Q: The target is a DUF2564 family protein from Paenibacillus sedimenti, and the design is a 93-residue minibinder.

Target sequence: MTHQDSSWQSQNPVSSAQNSVDNVHNAVSHAMTHPTPQTIQEAQNAITQAERAIAQAKAHHDQPAVQQAQDSLNQEKSRLQSIQ

Starting binder: SEEDLEEIYTYVFNNYYEELKREGIFKDREEAERFARVNIYPAARFYLRKEGGLSLSELLKSPRGRELLRKIEKEFVESARGILRYKLRQRLQ

This is the structural model for those sequences.
């Protein structure tokens, strides 16, 4: 509990992966609603960031939550592909 | 559960398919279902991830559940309308 300072919020790989996938969902949803080259690129950038965060989480944690984040990311990538 | 997601998918799709078809967004039901499958399921998983596997009937019983359904419905409808506008801009000269 006393060790729940900034290290948990900024350096917890599982939480970072989950937050990154949440960011992907929001960016892909925005691109689906307002599809322009810029919104699509921003969604792709979010996907790249989530891929990096998931890779870091897998390197330190082999947990169901990390696999769930990977599955969610794969679904979002398919969703974005549907408009390209 | 996957059965719960299927019920939610069917409810959302059937509530809006005819309206979206009248708007010219989908040429037929098969195209609409392909679009809906890749849009409704991710939205449902996103909004319901923390709710612990709620069925459609459970969602309809409470104001919170109905709010979550409304968000899922909104994402589906707005995404469909956004894509149509994008495709029309590319086709119309």
């Amino acid at each position: 509990m006393t060790h729940q300072d900034s290290s948990w919020q900024s350096q917890n790989p599982v939480s970072s992966a989950q937050n990154s996938v949440d960011n992907v969902h929001n960016a892909v949803s925005h691109a689906m609603t307002h599809p322009t080259p810029q919104t699509i690129q921003e969604a792709q950038n979010a996907i790249t960031q989530a891929e990096r965060a998931i890779a870091q989480a897998k390197a330190h944690h082999d947990q169901p939550a990390v696999q769930q984040a990977q599955d969610s990311l794969n679904q979002e990538k398919s969703r974005l592909q549907s408009i390209q | 559960s996957e059965e719960d997601l299927e019920e939610i998918y069917t409810y959302v799709f059937n509530n809006y398919y005819e309206e979206l078809k009248r708007e010219g967004i989908f040429k037929d039901r098969e195209e609409a279902e392909r679009f809906a499958r890749v849009n409704i399921y991710p939205a449902a998983r996103f909004y319901l991830r923390k709710e612990g596997g709620l069925s459609l009937s459970e969602l309809l019983k409470s104001p919170r559940g109905r709010e979550l359904l409304r968000k899922i419905e909104k994402e589906f409808v707005e995404s469909a309308r956004g894509i149509l506008r994008y495709k029309l801009r590319q086709r119309l000269q």

Which part of the target are we looking at?

A: A mostly helical surface formed by two stretches, Asp22 to Pro35 and Gln75 to Ile83. Every structure and binding outcome here is computed, not measured.

Q: Each mutation is made in the parent, the best binder so far. Does changing Arg37 to Lys, in binder helix 2, disrupt association with the target?

A: The starting design has no reliable placement on the target, so Arg37 has no contacts to describe. Predicted association is essentially unaffected. Trading one positive side chain for another leaves the placement just as uncertain, and Arg37 stays.

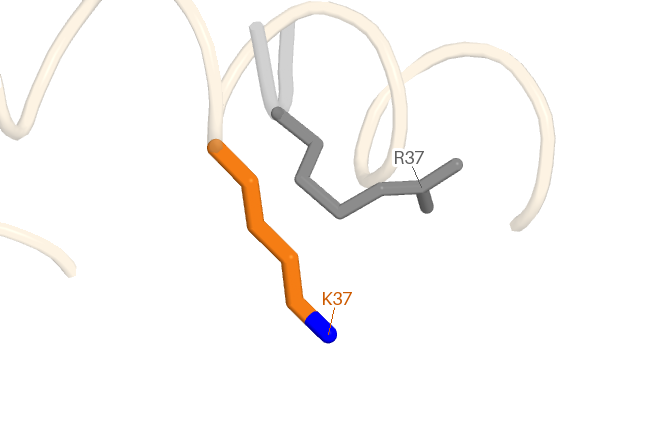
Arg37 to Lys, with the old side chain gray and the new one orange; target residues, blue in close-ups, are too distant to appear here. These views use one predicted model apiece and draw its polar contacts as dashes; some don't hold up in repeat predictions, and the text doesn't count them.

Q: Val38, next along helix 2, likewise has no defined contacts. Is binding preserved, improved or reduced following Val38 to Leu?

A: Improved, in the prediction. The binder now takes up a definite position, with Leu38 against target Ser78. The longer hydrophobic side chain probably reaches the target helix more easily. This variant becomes the parent.

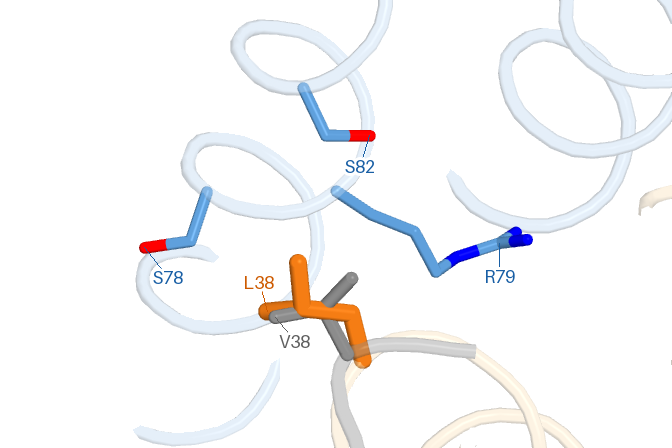
Val38 to Leu, with target Ser78, Arg79 and Ser82.

Q: Binder Ser79, in helix 4, only grazes target Met32, Thr33 and Arg79. Is the Ser79 to Ala variant predicted to bind more strongly?

A: No, it appears comparable. Alanine rests against target Met32, while elsewhere binder Arg45 loses a hydrogen bond to target Gln75. The serine hydroxyl seems dispensable, but the parent keeps it.

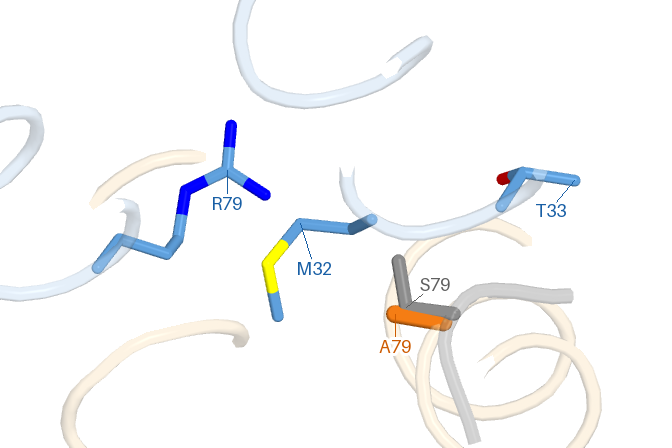
Ser79 to Ala, with target Met32, Thr33 and Arg79.

Q: Asn39, in helix 2, lies against target Arg79 and hydrogen-bonds to it. Tell me what Asn39 to Tyr does to affinity.

A: It lowers predicted affinity sharply, and the binder loses its defined position. A compact amide suits the arginine's hydrogen-bond donors, whereas the bulky tyrosine probably cannot put its oxygen in the same place. Asn39 stays.

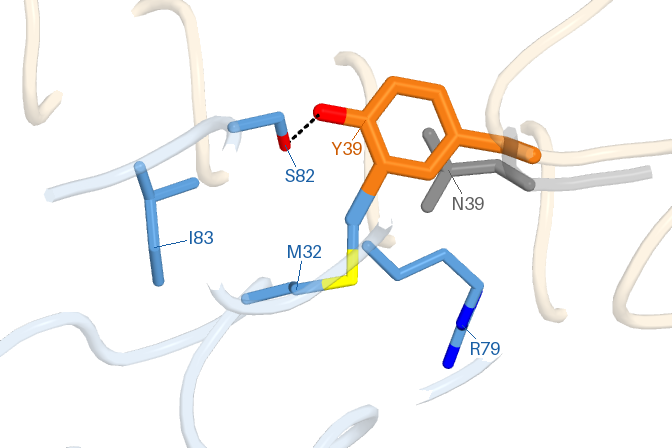
Asn39 to Tyr, with target Met32, Arg79, Ser82 and Ile83.

Q: Binder Glu75, in helix 4, hydrogen-bonds to target His25 and Ser29 and also leans on that histidine. Does Glu75 to Tyr reduce binding?

A: Yes, it greatly reduces modelled binding, leaving no dependable arrangement of the complex. A carboxylate can accept hydrogen bonds through two oxygens, a role that a large ring with one hydroxyl is unlikely to fill. Glu75 is retained.

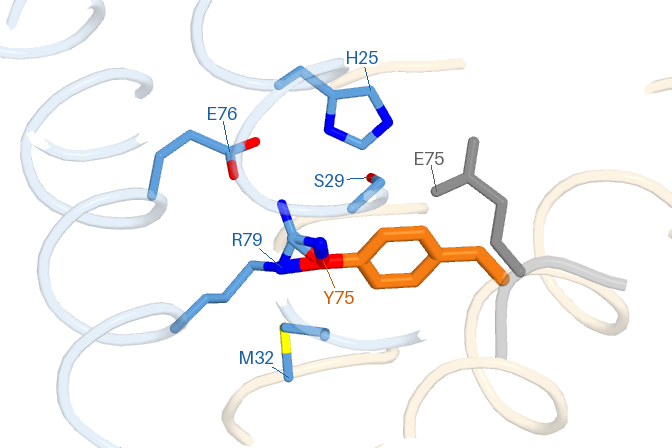
Glu75 to Tyr, with target His25, Ser29, Met32, Glu76 and Arg79.

Q: Pro42 sits within helix 2, touching target Gln75 and Arg79. Does Pro42 to Thr disrupt association?

A: No, predicted association is promoted. Thr42 keeps only the contact with target Arg79. Elsewhere, binder Ser79 settles against target Met32, and binder Glu75 stops leaning on target His25. Proline lacks the backbone NH that helices use for hydrogen bonding, so replacing it may let helix 2 sit better. Thr42 is carried forward.

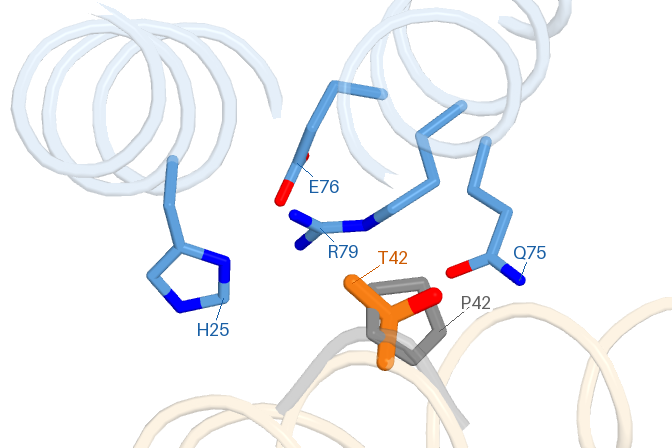
Pro42 to Thr, with target His25, Gln75, Glu76 and Arg79.

Q: With that threonine resting on target Arg79, is binding preserved, improved or reduced following Thr42 to Ala?

A: Preserved, as modelled. Alanine still touches target Arg79, the backbone of binder Leu38 gains a hydrogen bond to target Gln75, and binder Glu75 leans on target His25 again. This suggests that losing proline matters more than gaining threonine's hydroxyl. The parent keeps Thr42.

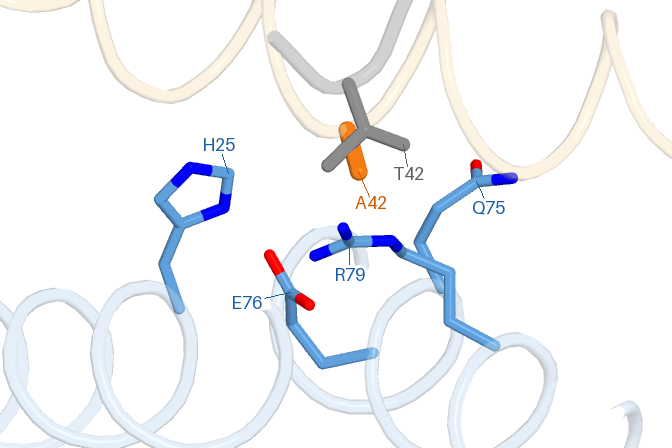
Thr42 to Ala, with target His25, Gln75, Glu76 and Arg79.

Q: Phe46, in helix 2, lies against target Asp22 and His25. Is the Phe46 to Lys variant predicted to bind more strongly?

A: No, it appears to bind far more weakly, and its placement becomes uncertain. Although lysine could in principle pair with the aspartate, a flexible charged chain probably cannot replace the ring's broad surface. Phe46 stays.

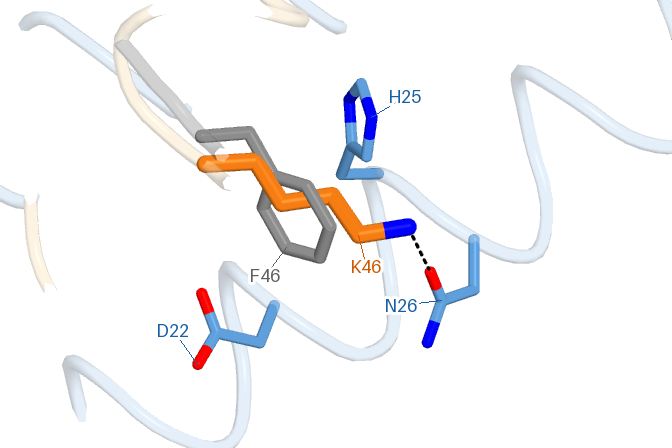
Phe46 to Lys, with target Asp22, His25 and Asn26.

Q: In the current parent, Leu38 contacts target Gln75, Ser78 and Arg79. Tell me what Leu38 to Tyr does to affinity.

A: It lowers computed affinity a great deal, with no clear binding position remaining. The rigid ring is probably too large for the space that leucine fills against the target helix. Leu38 is kept.

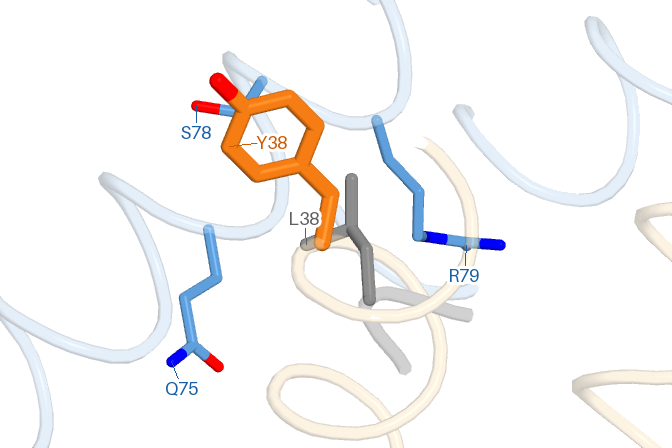
Leu38 to Tyr, with target Gln75, Ser78 and Arg79.

Q: Phe35, also in helix 2, presses against target Met32. Does Phe35 to Val reduce binding?

A: Yes, it reduces predicted binding. Valine makes no consistent contact with the target. Aromatic rings pair well with methionine's sulfur-containing side chain, and valine, though hydrophobic, is likely too short to reach it. Phe35 remains.

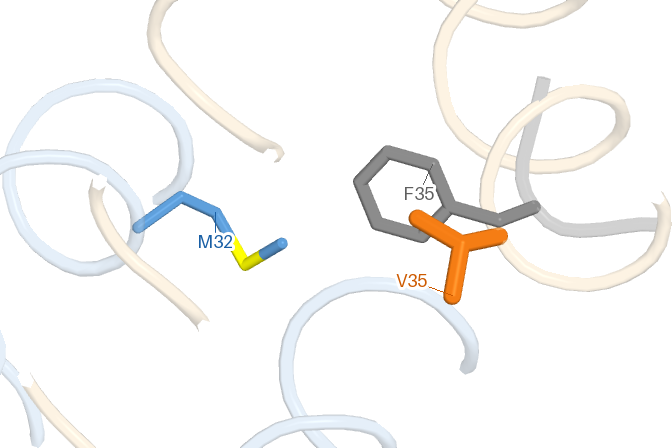
Phe35 to Val, with target Met32.

Q: Back to Leu38 and its contacts with target Gln75, Ser78 and Arg79. With Thr42 now present, does the reversion Leu38 to Val disrupt association?

A: Yes, modelled association is weakened. Of those three partners, valine retains only Arg79, although binder Glu75 regains its close contact with target His25. Leucine's extra reach seems to matter in this parent too, and it stays.

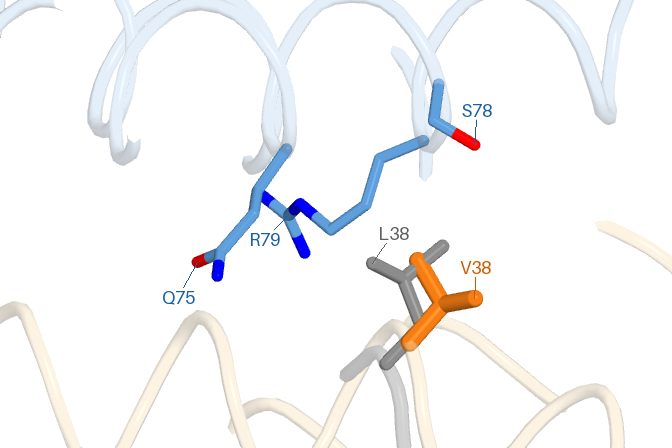
Leu38 to Val, with target Gln75, Ser78 and Arg79.

Q: Binder Ser79 now sits against target Met32. Is binding preserved, improved or reduced following Ser79 to Arg?

A: Greatly reduced, by the prediction, and the binder can no longer be placed reliably. Since alanine is tolerated here in an earlier parent, the likely problem is crowding, perhaps worsened by repulsion from target Arg79. Serine is retained.

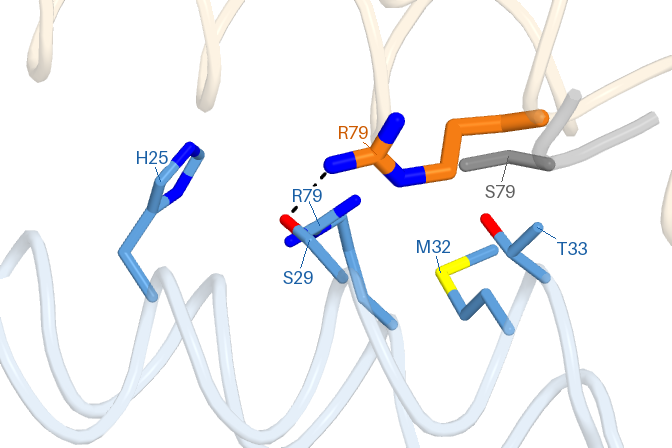
Ser79 to Arg, with target His25, Ser29, Met32, Thr33 and Arg79.

Q: Tyr86, in helix 4, touches target Pro35 and Ile83 and hydrogen-bonds to that isoleucine's backbone. Is the Tyr86 to Leu variant predicted to bind more strongly?

A: Yes, it appears to bind more strongly. Leucine gives up the hydrogen bond but keeps both nonpolar partners. It may fit this patch better, and a hydrogen bond can be worth little when water offers a substitute. Leu86 joins the parent.

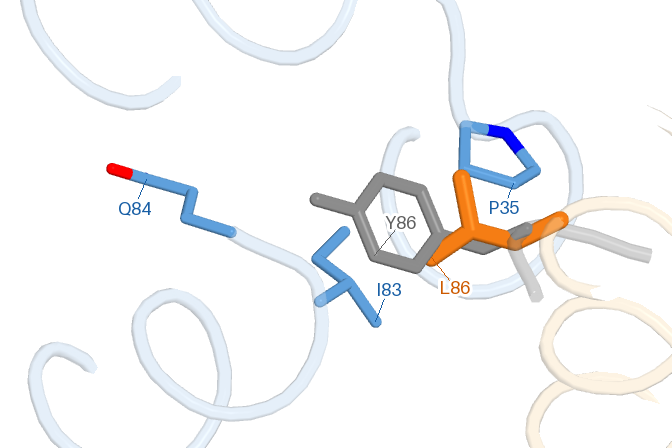
Tyr86 to Leu, with target Pro35, Ile83 and Gln84.

Q: Thr42 still rests on target Arg79. Tell me what reverting Thr42 to Pro does to affinity.

A: It lowers expected affinity, even though proline touches target Gln75 as well as Arg79. The added contact does not explain a loss, but strain from a proline within the helix plausibly does. Thr42 stays.

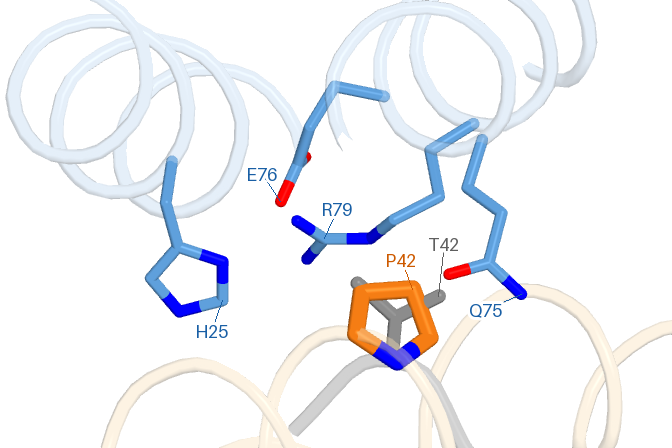
Thr42 to Pro, with target His25, Gln75, Glu76 and Arg79.

Q: In the parent carrying Leu86, Leu38 meets target Ser78 and Arg79. Does Leu38 to Val reduce binding here?

A: Yes, predicted binding falls again. Valine holds on to target Arg79 but loses Ser78, consistent with its being too short to cover this part of the helix. Leu38 remains.

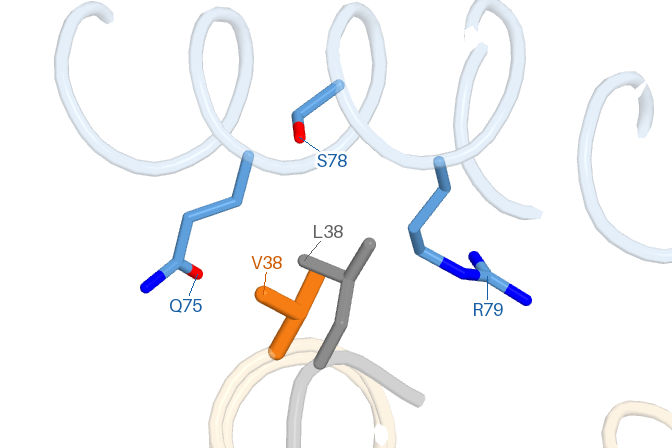
Leu38 to Val, with target Gln75, Ser78 and Arg79.

Q: The binder's own Ile83, in helix 4, just brushes target Met32 and target Ile83. Does changing binder Ile83 to Leu disrupt association?

A: No, computed association is promoted. Leucine makes only a glancing contact with target Met32, so the contacts do not explain the gain. Its greater preference for helices, or a better fit within the binder, might contribute. Leu83 is carried forward.

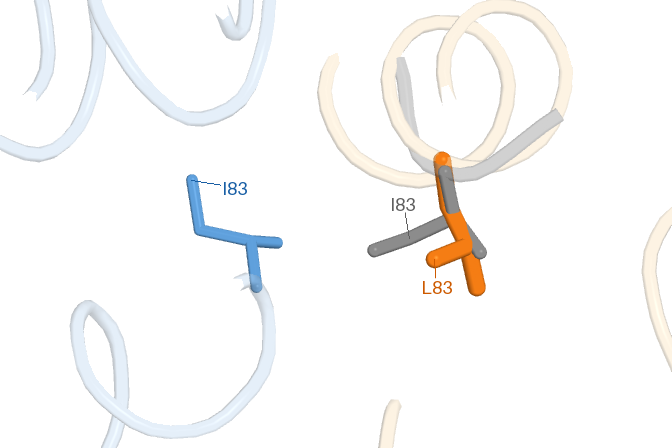
Binder Ile83 to Leu, with the target's Ile83.

Q: Phe46 still lies across target Asp22 and His25. Is binding preserved, improved or reduced following Phe46 to Met?

A: Sharply reduced, as modelled. Methionine touches target His25 but not Asp22, and binder Glu75 loses its hydrogen bond to target Ser29. Together with the lysine variant, this suggests that the flat ring matters and hydrophobicity alone is not enough. Phe46 is kept.

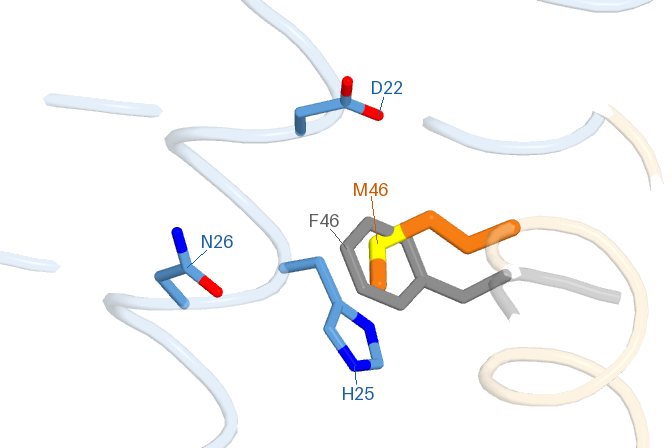
Phe46 to Met, with target Asp22, His25 and Asn26.

Q: Binder Glu78, in helix 4, makes only faint contact with target Thr33. Is the Glu78 to Gln variant predicted to bind more strongly?

A: No, it appears comparable. Glutamine skims target Met32 and Thr33. Neither is charged, which may be why removing the negative charge matters little. The parent is unchanged.

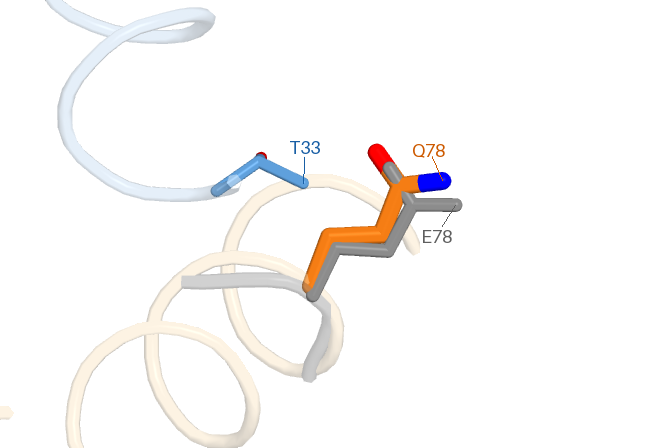
Glu78 to Gln, with target Thr33.

Q: Leu60, in binder helix 3, has no regular partner on the target. Tell me what Leu60 to Gln does to affinity.

A: It leaves predicted affinity about the same. Glutamine finds no regular partner either, so the polar replacement is probably tolerated because it lies outside the interface. Leu60 stays.

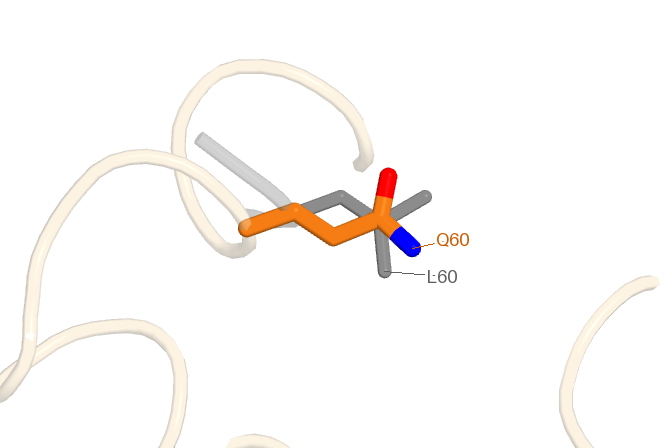
Leu60 to Gln, with no target residue near enough to be drawn.

Q: Which design comes out best overall?

A: The one combining Val38 to Leu, Pro42 to Thr, Tyr86 to Leu and Ile83 to Leu. Its predicted binding is far better than the starting design's, and its interface is modelled with confidence.

Final binder: SEEDLEEIYTYVFNNYYEELKREGIFKDREEAERFARLNIYTAARFYLRKEGGLSLSELLKSPRGRELLRKIEKEFVESARGLLRLKLRQRLQ

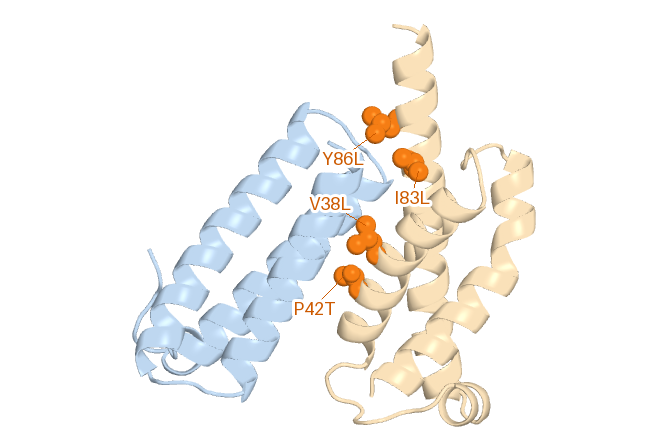
The whole final complex, with the target pale blue, the binder pale orange and side chains that differ from the start as orange spheres.

Q: What does this target want from a binder?

A: The predictions favor an interface carried by binder helices 2 and 4. On helix 2, they favor aromatic rings at position 35, against target Met32, and at 46, against target Asp22 and His25. Position 38 suits a medium-sized leucine spanning target Ser78 and Arg79. That arginine also takes a hydrogen bond from the compact Asn39 and touches position 42, where threonine or alanine serves.

On helix 4, they favor a carboxylate at 75 to bridge target His25 and Ser29, a small serine or alanine at 79 beside target Met32, and leucine at 86 against target Pro35 and Ile83. Leucine is also preferred at binder position 83, despite scant contact. The final model adds a salt bridge from binder Arg49, in a loop, to target Asp22, and hydrogen bonds from binder Arg85 and Arg89 to the backbones of target Thr33 and Pro35, respectively, though no variant tests these.

The predictions disfavor tyrosine at binder positions 38, 39 and 75, arginine at 79, and lysine or methionine at 46 most strongly. They also argue against shortening 35 or 38 to valine, and against proline at 42, even though it touches more of the target.